# Mutating an antibody Fv against an alphaproteobacterial nuclease

The target is a nuclease from Alphaproteobacteria, possibly a single domain of it: MIALTLIVCLNAAPANCQSENVAFDGSIMQCAMFGQAAAIQHLQGRPKWHLKRYRCDTRRLTDA

The starting binder is an antibody Fv: VH: QVQLVQSGAEVKKPGSSVKVSCKASGGTSNKYRDSWVRQAPGQGLEWMGGIVPFYDFANYAQKFQGRVTITADESTSTAYMELSSLRSEDTAVYYCARYEVDGDGLEVIWGQGTMVTVSS VL: DIQMTQSPSTLSASVGDRVTITCRASRDIRILLAWYQQKPGKAPKLLIYLASSLASGVPSRFSGSGSGTEFTLTISSLQPDDFATYYCQQLDYDGPFTFGGGTKVEIK

Structure prediction before any mutation:
């Protein structure tokens, strides 16, 4: 399992951003190819936010 | 084994648009993305954008944002790239390329290329 | 967008020579780099992915190495079939999967 690290920002205040870690169930290559699409899907229902960047992190996600 | 067949060569005037098709035959995996890559005569490869049909998600290189639209029709297994406001520097061979992923494995299947000539 | 800088732009070599082509990324792309071979009038062909993994059907004289920002493609003993242009492509950064400028290998 790979950490998909997102930077998401408010549409109305683009300098107002936060970092989020999402679990991605797949390989590093799968994350490289599909991670942005998965990140956009993660933001469904949050129309005031947009994805600024994503990065597939090889570090294991730690339990919260 | 997937094969990609592109639409034929086109000659266009400046200011017009072109829409190139890329039809897939063979494989049925949904673990892929399609990219569009162009190459001007004597020049290198330039990534334009891509689409992940399973997610209905397309993204574009900044240089082409606003002029390019990439779509897919899954019922016909065909992807499309439309480039608008054509200029002479858009003269190039346009390729579609399918990036198929299996675990960490990568296969890249290319279409034959479509020559688009933009001239007055 | 990440810039990928390839060197040299052109290289002349003899059959049997060891050939090294380099690619530098403007930011850390870890190992998410592919190498392609393209012959005149043809679509590119994948040689290497994940910096060092050999694609199916590619001769073992081709190898790749590197991580972070510096990468090399090596042909251990150049063959007549290896006359081509070689491109790197980064697959790590935010969707624009940027290509290097290419290296044309000419056989003396």
């Amino acid at each position: 399992m790979i950490a998909l690290t997102l930077i998401v920002c408010l549409n109305a205040a683009p300098a107002n951003c936060q970092s989020e870690n999402v679990a991605f169930d797949g390989s590093i290559m799968q994350c490289a190819m599909f991670g942005q699409a998965a990140a956009i899907q993660h933001l469904q229902g949050r129309p005031k936010w947009h994805l600024k960047r994503y990065r597939c992190d090889t570090r294991r996600l730690t339990d919260a | 084994q997937v094969q990609l067949v592109q639409s034929g060569a086109e000659v266009k005037k400046p200011g017009s648009s072109v829409k190139v098709s890329c039809k897939a035959s063979g494989g049925t995996s949904n673990k892929y993305r399609d990219s569009w890559v162009r190459q001007a005569p004597g020049q290198g490869l330039e990534w334009m954008g891509g689409i992940v049909p399973f997610y209905d998600f397309a993204n574009y290189a900044q240089k082409f944002q606003g002029r390019v639209t990439i779509t897919a029709d899954e019922s016909t297994s065909t992807a499309y790239m439309e480039l608008s406001s054509l200029r002479s520097e858009d003269t190039a061979v346009y390729y579609c390329a399918r990036y198929e992923v299996d675990g960490d494995g990568l296969e890249v299947i290319w279409g034959q290329g479509t020559m688009v000539t933009v001239s007055s | 967008d990440i810039q990928m800088t390839q060197s040299p732009s052109t290289l002349s070599a003899s059959v049997g020579d060891r050939v090294t082509i380099t690619c530098r990324a403007s930011r850390d792309i870890r190992i998410l780099l592919a190498w392609y071979q393209q012959k005149p009038g043809k679509a590119p062909k994948l040689l290497i992915y994940l910096a060092s993994s050999l694609a199916s059907g590619v001769p073992s004289r081709f190898s790749g190495s590197g991580s972070g920002t510096e990468f090399t493609l090596t042909i251990s003993s150049l063959q007549p079939d290896d006359f081509a242009t070689y491109y790197c492509q980064q697959l790590d950064y935010d969707g624009p999967f940027t290509f290097g400028g290419g290296t044309k290998v000419e056989i003396k």

The site has a helical part, including Met29, Met33, Phe34 and Gln36, and a strand running from Arg53 to Asp57. Initially the heavy chain mainly covers the helical part, while the light chain meets both. Binder residues carry H: or L: for their chain, target residues have no prefix, and numbering is sequential along each chain.

All structures and binding outcomes here are computed, not measured. Each variant is built on and compared with the reference, the best design so far.

## H:Leu106 to Asp, L:Asp92 to Val, L:Asp94 to Pro

The predicted interaction between the target and this variant suffers greatly. In the reference, H:Leu106 rests on Met29, L:Asp92 forms a salt bridge with Arg55, and L:Asp94 hydrogen-bonds to the Tyr54 backbone. The variant has no reliable placement, so any explanation is inference: a charge beside methionine is unfavorable, and proline may distort the loop facing the strand.

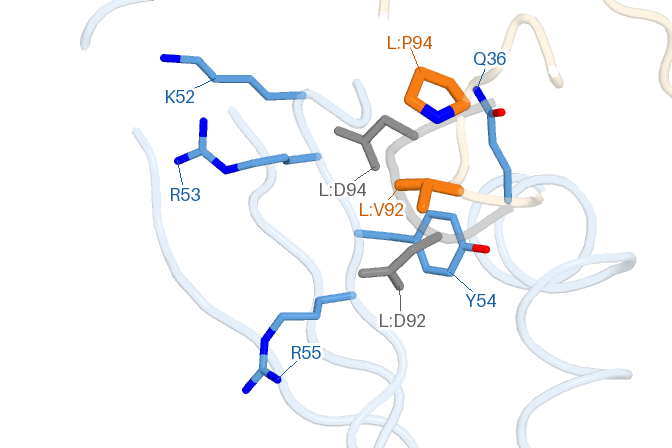
L:Asp94 to Pro and L:Asp92 to Val near Arg53, Tyr54 and Arg55, with old side chains gray, new ones orange and target residues blue. Only one of the repeated predictions is pictured each time, with dashes for its possible hydrogen bonds; the discussion ignores those that don't recur across predictions.

## H:Val52 to Ser, H:Gly103 to Arg, H:Gly105 to Phe, L:Asp28 to Ser

Judged against the reference, these mutations confer little change in predicted binding. H:Arg103 and L:Ser28 keep their hydrogen bonds to Ser27 and Arg55, plausibly because both use their backbones. H:Ser52 only grazes Phe34, where valine packed, but H:Lys31 now leans on that ring. H:Phe105 finds no lasting partner.

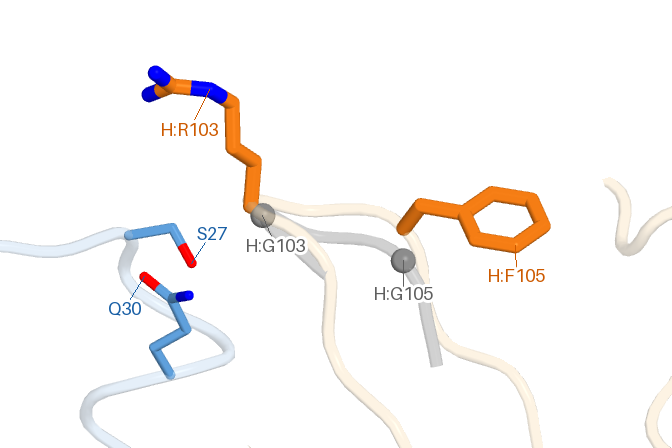
H:Gly103 to Arg and H:Gly105 to Phe, shown with Ser27 and Gln30.

## H:Arg33 to Gly, H:Tyr99 to Leu

With this pair, the binder is expected to bind less tightly. Both original residues lie against Met33, and H:Arg33 also hydrogen-bonds to its backbone. The variant's position is uncertain, but shrinking both side chains probably leaves the methionine poorly enclosed.

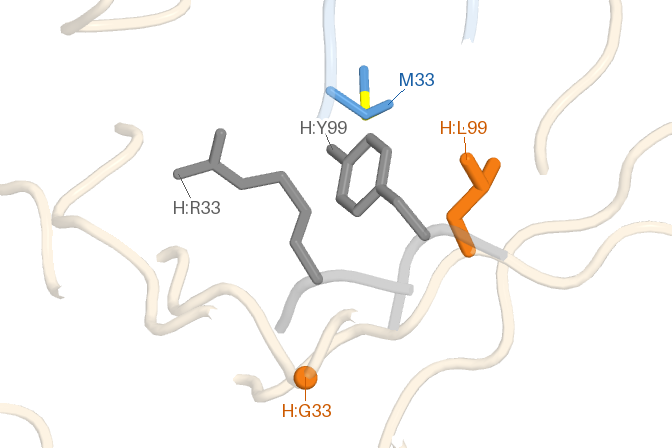
H:Tyr99 to Leu and H:Arg33 to Gly beside Met33, with the variant laid onto the reference pose.

## H:Val52 to Gly, H:Gly103 to Leu

Bearing these substitutions, the binder is predicted to bind the target far less strongly. Glycine removes the side chain that met Phe34, and leucine puts a nonpolar group near polar Ser27. Both positions accepted changes earlier, and without a trustworthy model of this complex the cause remains open.

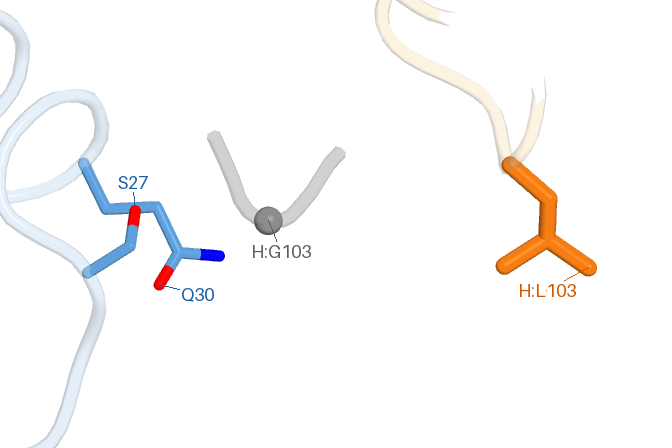
H:Gly103 to Leu near Ser27 and Gln30, with the variant superimposed on the reference pose.

## L:Arg30 to Leu, L:Tyr49 to Val

If the binder is given these mutations, it will likely bind about as well as before. L:Arg30 packs against the like-charged Arg55 and hydrogen-bonds to the Cys56 backbone. Leucine sheds both the repulsion and the bond, perhaps an even trade, and contacts Asp57 instead. L:Val49, like the tyrosine, only brushes Met29.

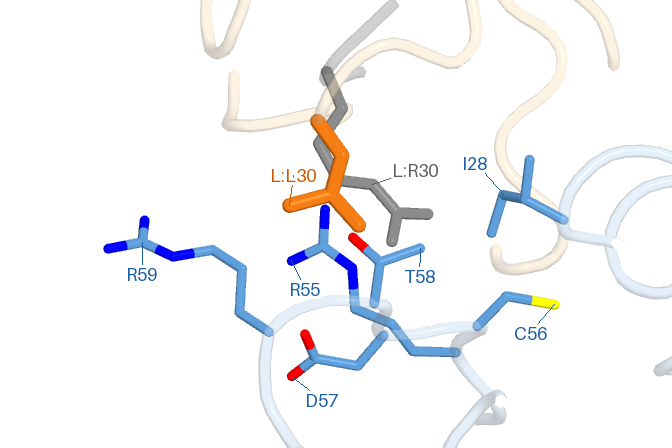
L:Arg30 to Leu, shown with Arg55, Cys56 and Asp57.

## H:Val52 to Leu, L:Arg30 to Leu

Following these mutations, the modelled complex is more stable, and this variant becomes the reference. H:Leu52 keeps the Phe34 contact with a larger nonpolar side chain, while L:Leu30 merely skims Arg55 through Thr58. H:Lys31 gains Phe34, and H:Arg33 replaces H:Asn59 in hydrogen-bonding to Gln36. L:Leu30 brought no gain in the previous pairing, which hints at H:Leu52, though neither is tested alone.

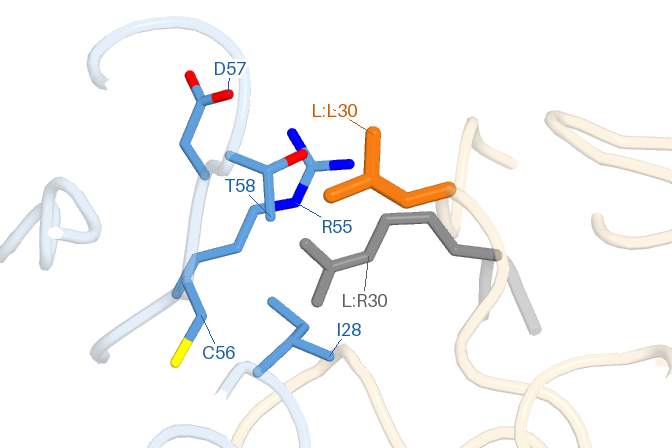
L:Arg30 to Leu beside the stretch from Arg55 to Thr58.

## H:Phe57 to Met, H:Gly103 to Lys, L:Asp94 to Ser

The predicted interaction with the target is essentially unaffected. Flexible, nonpolar H:Met57 covers Gln36, Ala37 and Ile40 as phenylalanine did, and L:Ser94 holds Tyr54 backbone to backbone. H:Lys103 and neighboring H:Asp104 lose their hydrogen bonds to Ser27, while L:Tyr93 gains one to Arg55, so the changes may cancel.

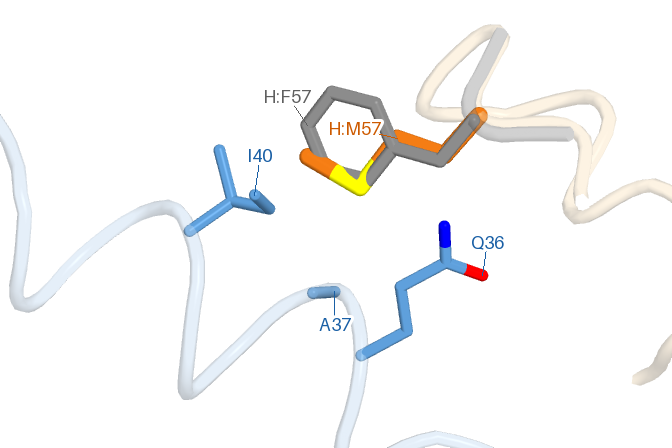
H:Phe57 to Met against Gln36, Ala37 and Ile40.

## H:Ala58 to Val, H:Gly103 to Pro, H:Leu106 to Lys, L:Tyr49 to Leu

Relative to the reference, this set confers diminished predicted binding. L:Leu49 still meets Met29, but none of the new heavy-chain residues keeps a steady contact. H:Pro103 loses the Ser27 bond, and H:Lys106 and H:Val101 both leave Met29. As with aspartate earlier, a charge at H:106 may suit this nonpolar patch poorly.

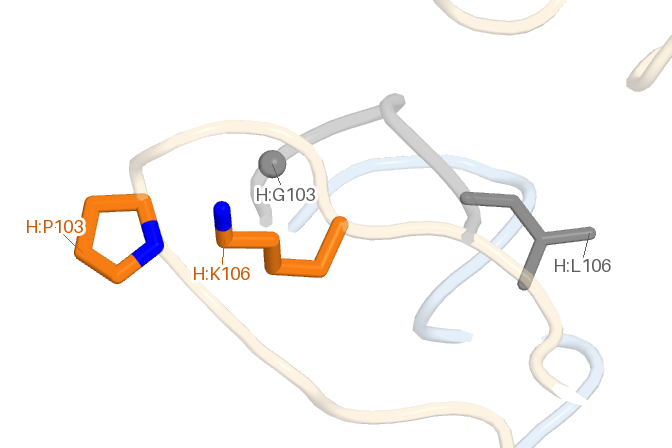
H:Gly103 to Pro and H:Leu106 to Lys, with the old binder laid onto the new pose and no target residue close enough to draw.

## H:Phe57 to Met, H:Tyr99 to Arg

With these two mutations, the binder is expected to bind less tightly. Both new residues retain the old contacts, but H:Arg33 loses Gln36, H:Val101 loses Phe34 and L:Leu32 loses Ile28. Since H:Met57 was tolerated before, the likelier cause is H:Arg99, which brings a charge against Met33.

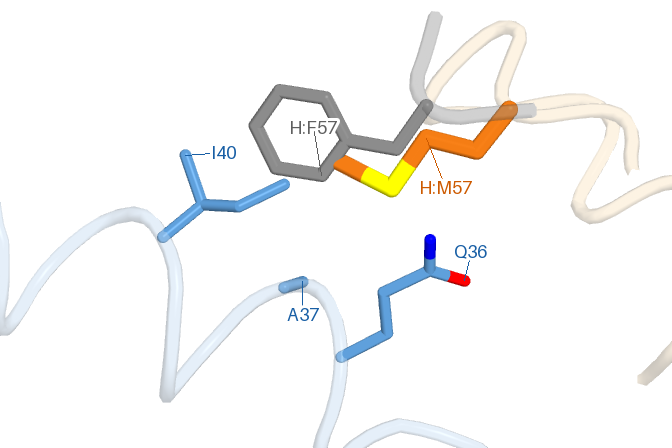
H:Phe57 to Met, shown with Gln36, Ala37 and Ile40.

## H:Leu52 to Thr, H:Val101 to Ile, H:Asp104 to Leu, L:Asp94 to Trp

Bearing these substitutions, the binder is predicted to bind less strongly. H:Thr52 stays on Phe34, but H:Ile101 loses Met33 and Phe34. L:Trp94 spreads over Gln36, Leu51 and Tyr54 without the old bond to the Tyr54 backbone. Hydrogen bonds from H:Arg33 and those to Ser27 also vanish, and the new packing apparently cannot compensate.

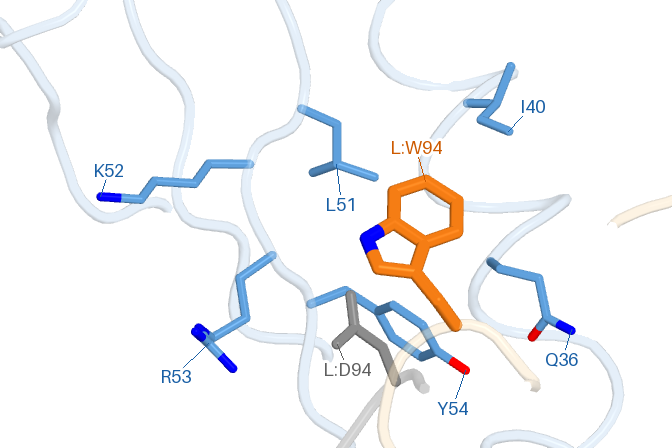
L:Asp94 to Trp among Gln36, Leu51 and Tyr54.

## H:Leu52 to Met, H:Gly103 to Gln, H:Asp104 to Trp, L:Asp94 to Asn

Given these mutations, the binder will likely bind the target worse. H:Met52 shifts from Phe34 to Gln36, H:Gln103 and H:Trp104 let go of Ser27, and L:Asn94 keeps Arg53 but loses Tyr54. Several separate parts of the interface loosen together, so no single mutation can be blamed.

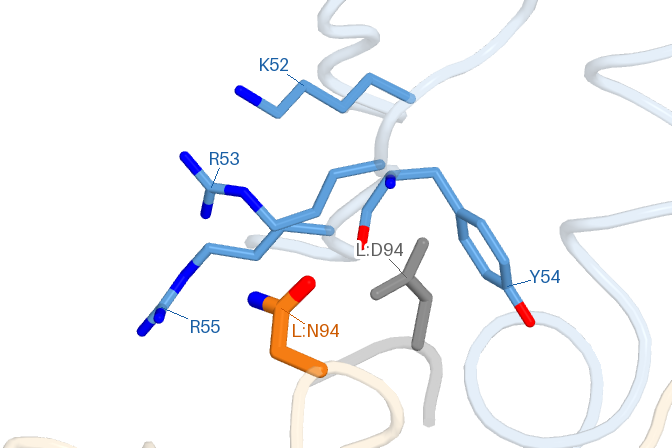
L:Asp94 to Asn near Arg53 and Tyr54.

## H:Phe57 to Met, H:Ala58 to Thr, L:Asp92 to Gly

Following these mutations, the modelled complex is more stable, and all three are carried forward. H:Met57 again preserves its helix contacts. Where alanine hardly reached Gln36, H:Thr58 hydrogen-bonds to it through its own backbone, and L:Leu32 gains Ala32. L:Gly92 gives up the Arg55 salt bridge, which therefore appears dispensable here.

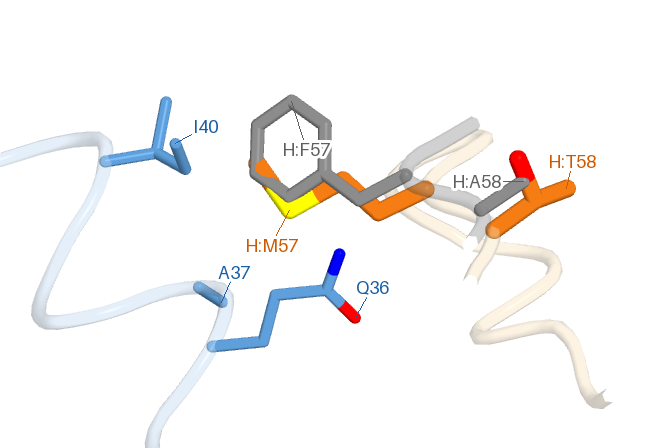
H:Phe57 to Met and H:Ala58 to Thr beside Gln36, Ala37 and Ile40.

## H:Thr58 to Ile, H:Tyr99 to Trp, L:Asp94 to Glu

The predicted interaction between the target and this variant suffers severely. H:Ile58 and H:Arg33 both lose their hydrogen bonds to Gln36. The longer L:Glu94 touches Arg53 but no longer holds Tyr54. H:Trp99 remains on Met33, although its bulk may disturb its neighbors.

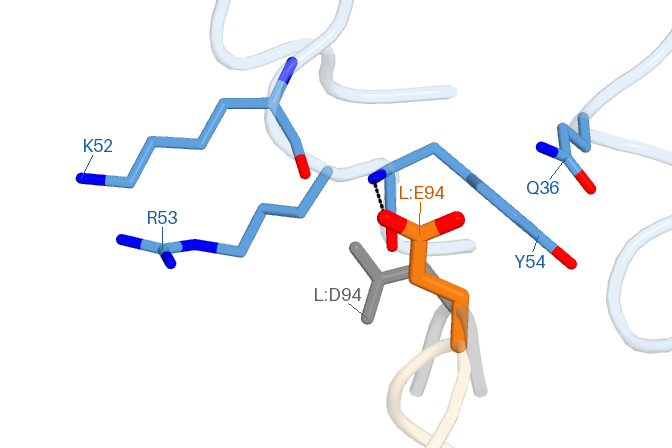
L:Asp94 to Glu, shown with Arg53 and Tyr54.

## H:Lys31 to Arg, L:Leu91 to Phe, L:Asp94 to Ser, L:Pro96 to Thr

Judged against the reference, this set confers improved predicted binding and becomes the new reference. H:Arg31 stays on Phe34, and the broader L:Phe91 reaches Met29 and Ala32 as well as Met33. L:Ser94 adds a backbone-to-backbone bond with Tyr54, and L:Gly95 bonds to Tyr54 too. L:Thr96 makes no steady contact but may free the loop. At Gln36, H:Asn59 takes over from H:Arg33 and H:Thr58. Fuller packing and a closer fit to the strand plausibly share the credit.

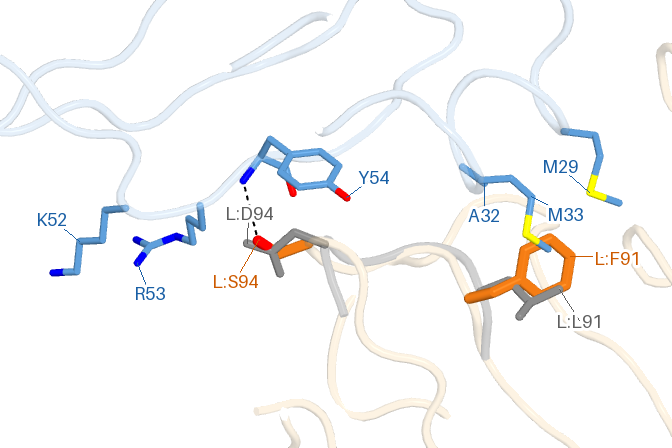
L:Asp94 to Ser and L:Leu91 to Phe, with Met29, Ala32, Met33 and Tyr54.

## L:Leu30 to Ile, L:Gly95 to Trp

With this pair, the binder is expected to bind less tightly. L:Ile30 keeps the Asp57 contact. L:Trp95 lies against Gly35, Gln36, Leu51 and Tyr54 but forfeits glycine's backbone bond to Tyr54, and H:Leu106 leaves Met33. Despite new hydrogen bonds elsewhere, the bulky ring may unsettle the loop.

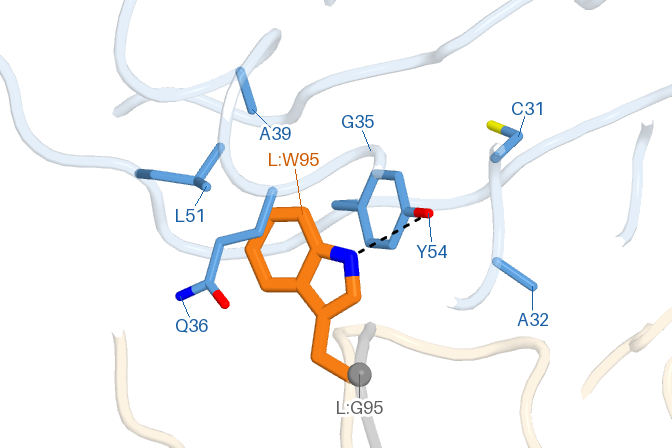
L:Gly95 to Trp among Gly35, Gln36, Leu51 and Tyr54.

## The resulting design

The best design is the variant that introduced L:Phe91: VH: QVQLVQSGAEVKKPGSSVKVSCKASGGTSNRYRDSWVRQAPGQGLEWMGGILPFYDMTNYAQKFQGRVTITADESTSTAYMELSSLRSEDTAVYYCARYEVDGDGLEVIWGQGTMVTVSS VL: DIQMTQSPSTLSASVGDRVTITCRASRDILILLAWYQQKPGKAPKLLIYLASSLASGVPSRFSGSGSGTEFTLTISSLQPDDFATYYCQQFGYSGTFTFGGGTKVEIK

It carries H:Arg31, H:Leu52, H:Met57, H:Thr58, L:Leu30, L:Phe91, L:Gly92, L:Ser94 and L:Thr96. Its predicted binding is far better than the starting binder's, although the modelled interface is only moderately certain.

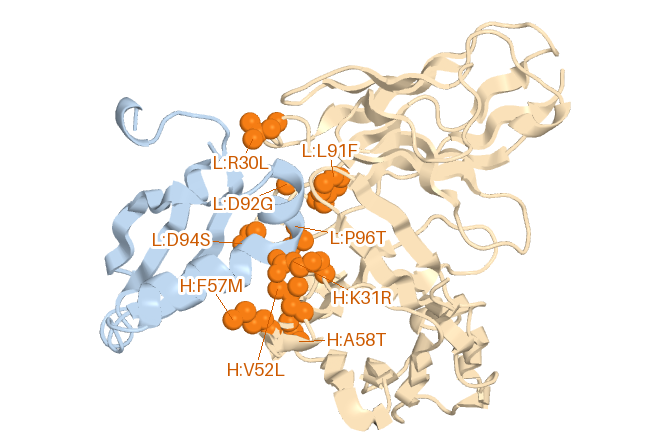
The final complex, with the target pale blue, the binder pale orange and side chains that differ from the start as orange spheres.

## What this target wants

Most of these mutations are tested in groups, so the preferences are inferred. The predictions favor a largely nonpolar enclosure around Met29 and Met33, built from H:Tyr99, H:Val101, H:Leu106, L:Phe91 and L:Phe97, with H:Arg33 bonding to the Met33 backbone. They favor leucine at H:52 against Phe34, and methionine or phenylalanine at H:57 over Ala37 and Ile40.

Around that core, the favored design supplies hydrogen bonds: H:Asn59 to Gln36, H:Gly103 and H:Asp104 to Ser27, and the L:Asp28 backbone to Arg55. Small residues at L:94 and L:95 suit the fit to Tyr54, and L:30 needs no charge.

The predictions disfavor charges at H:99 and H:106, stripping the side chains around Met33, and trading hydrogen bonds to Tyr54 for bulky packing.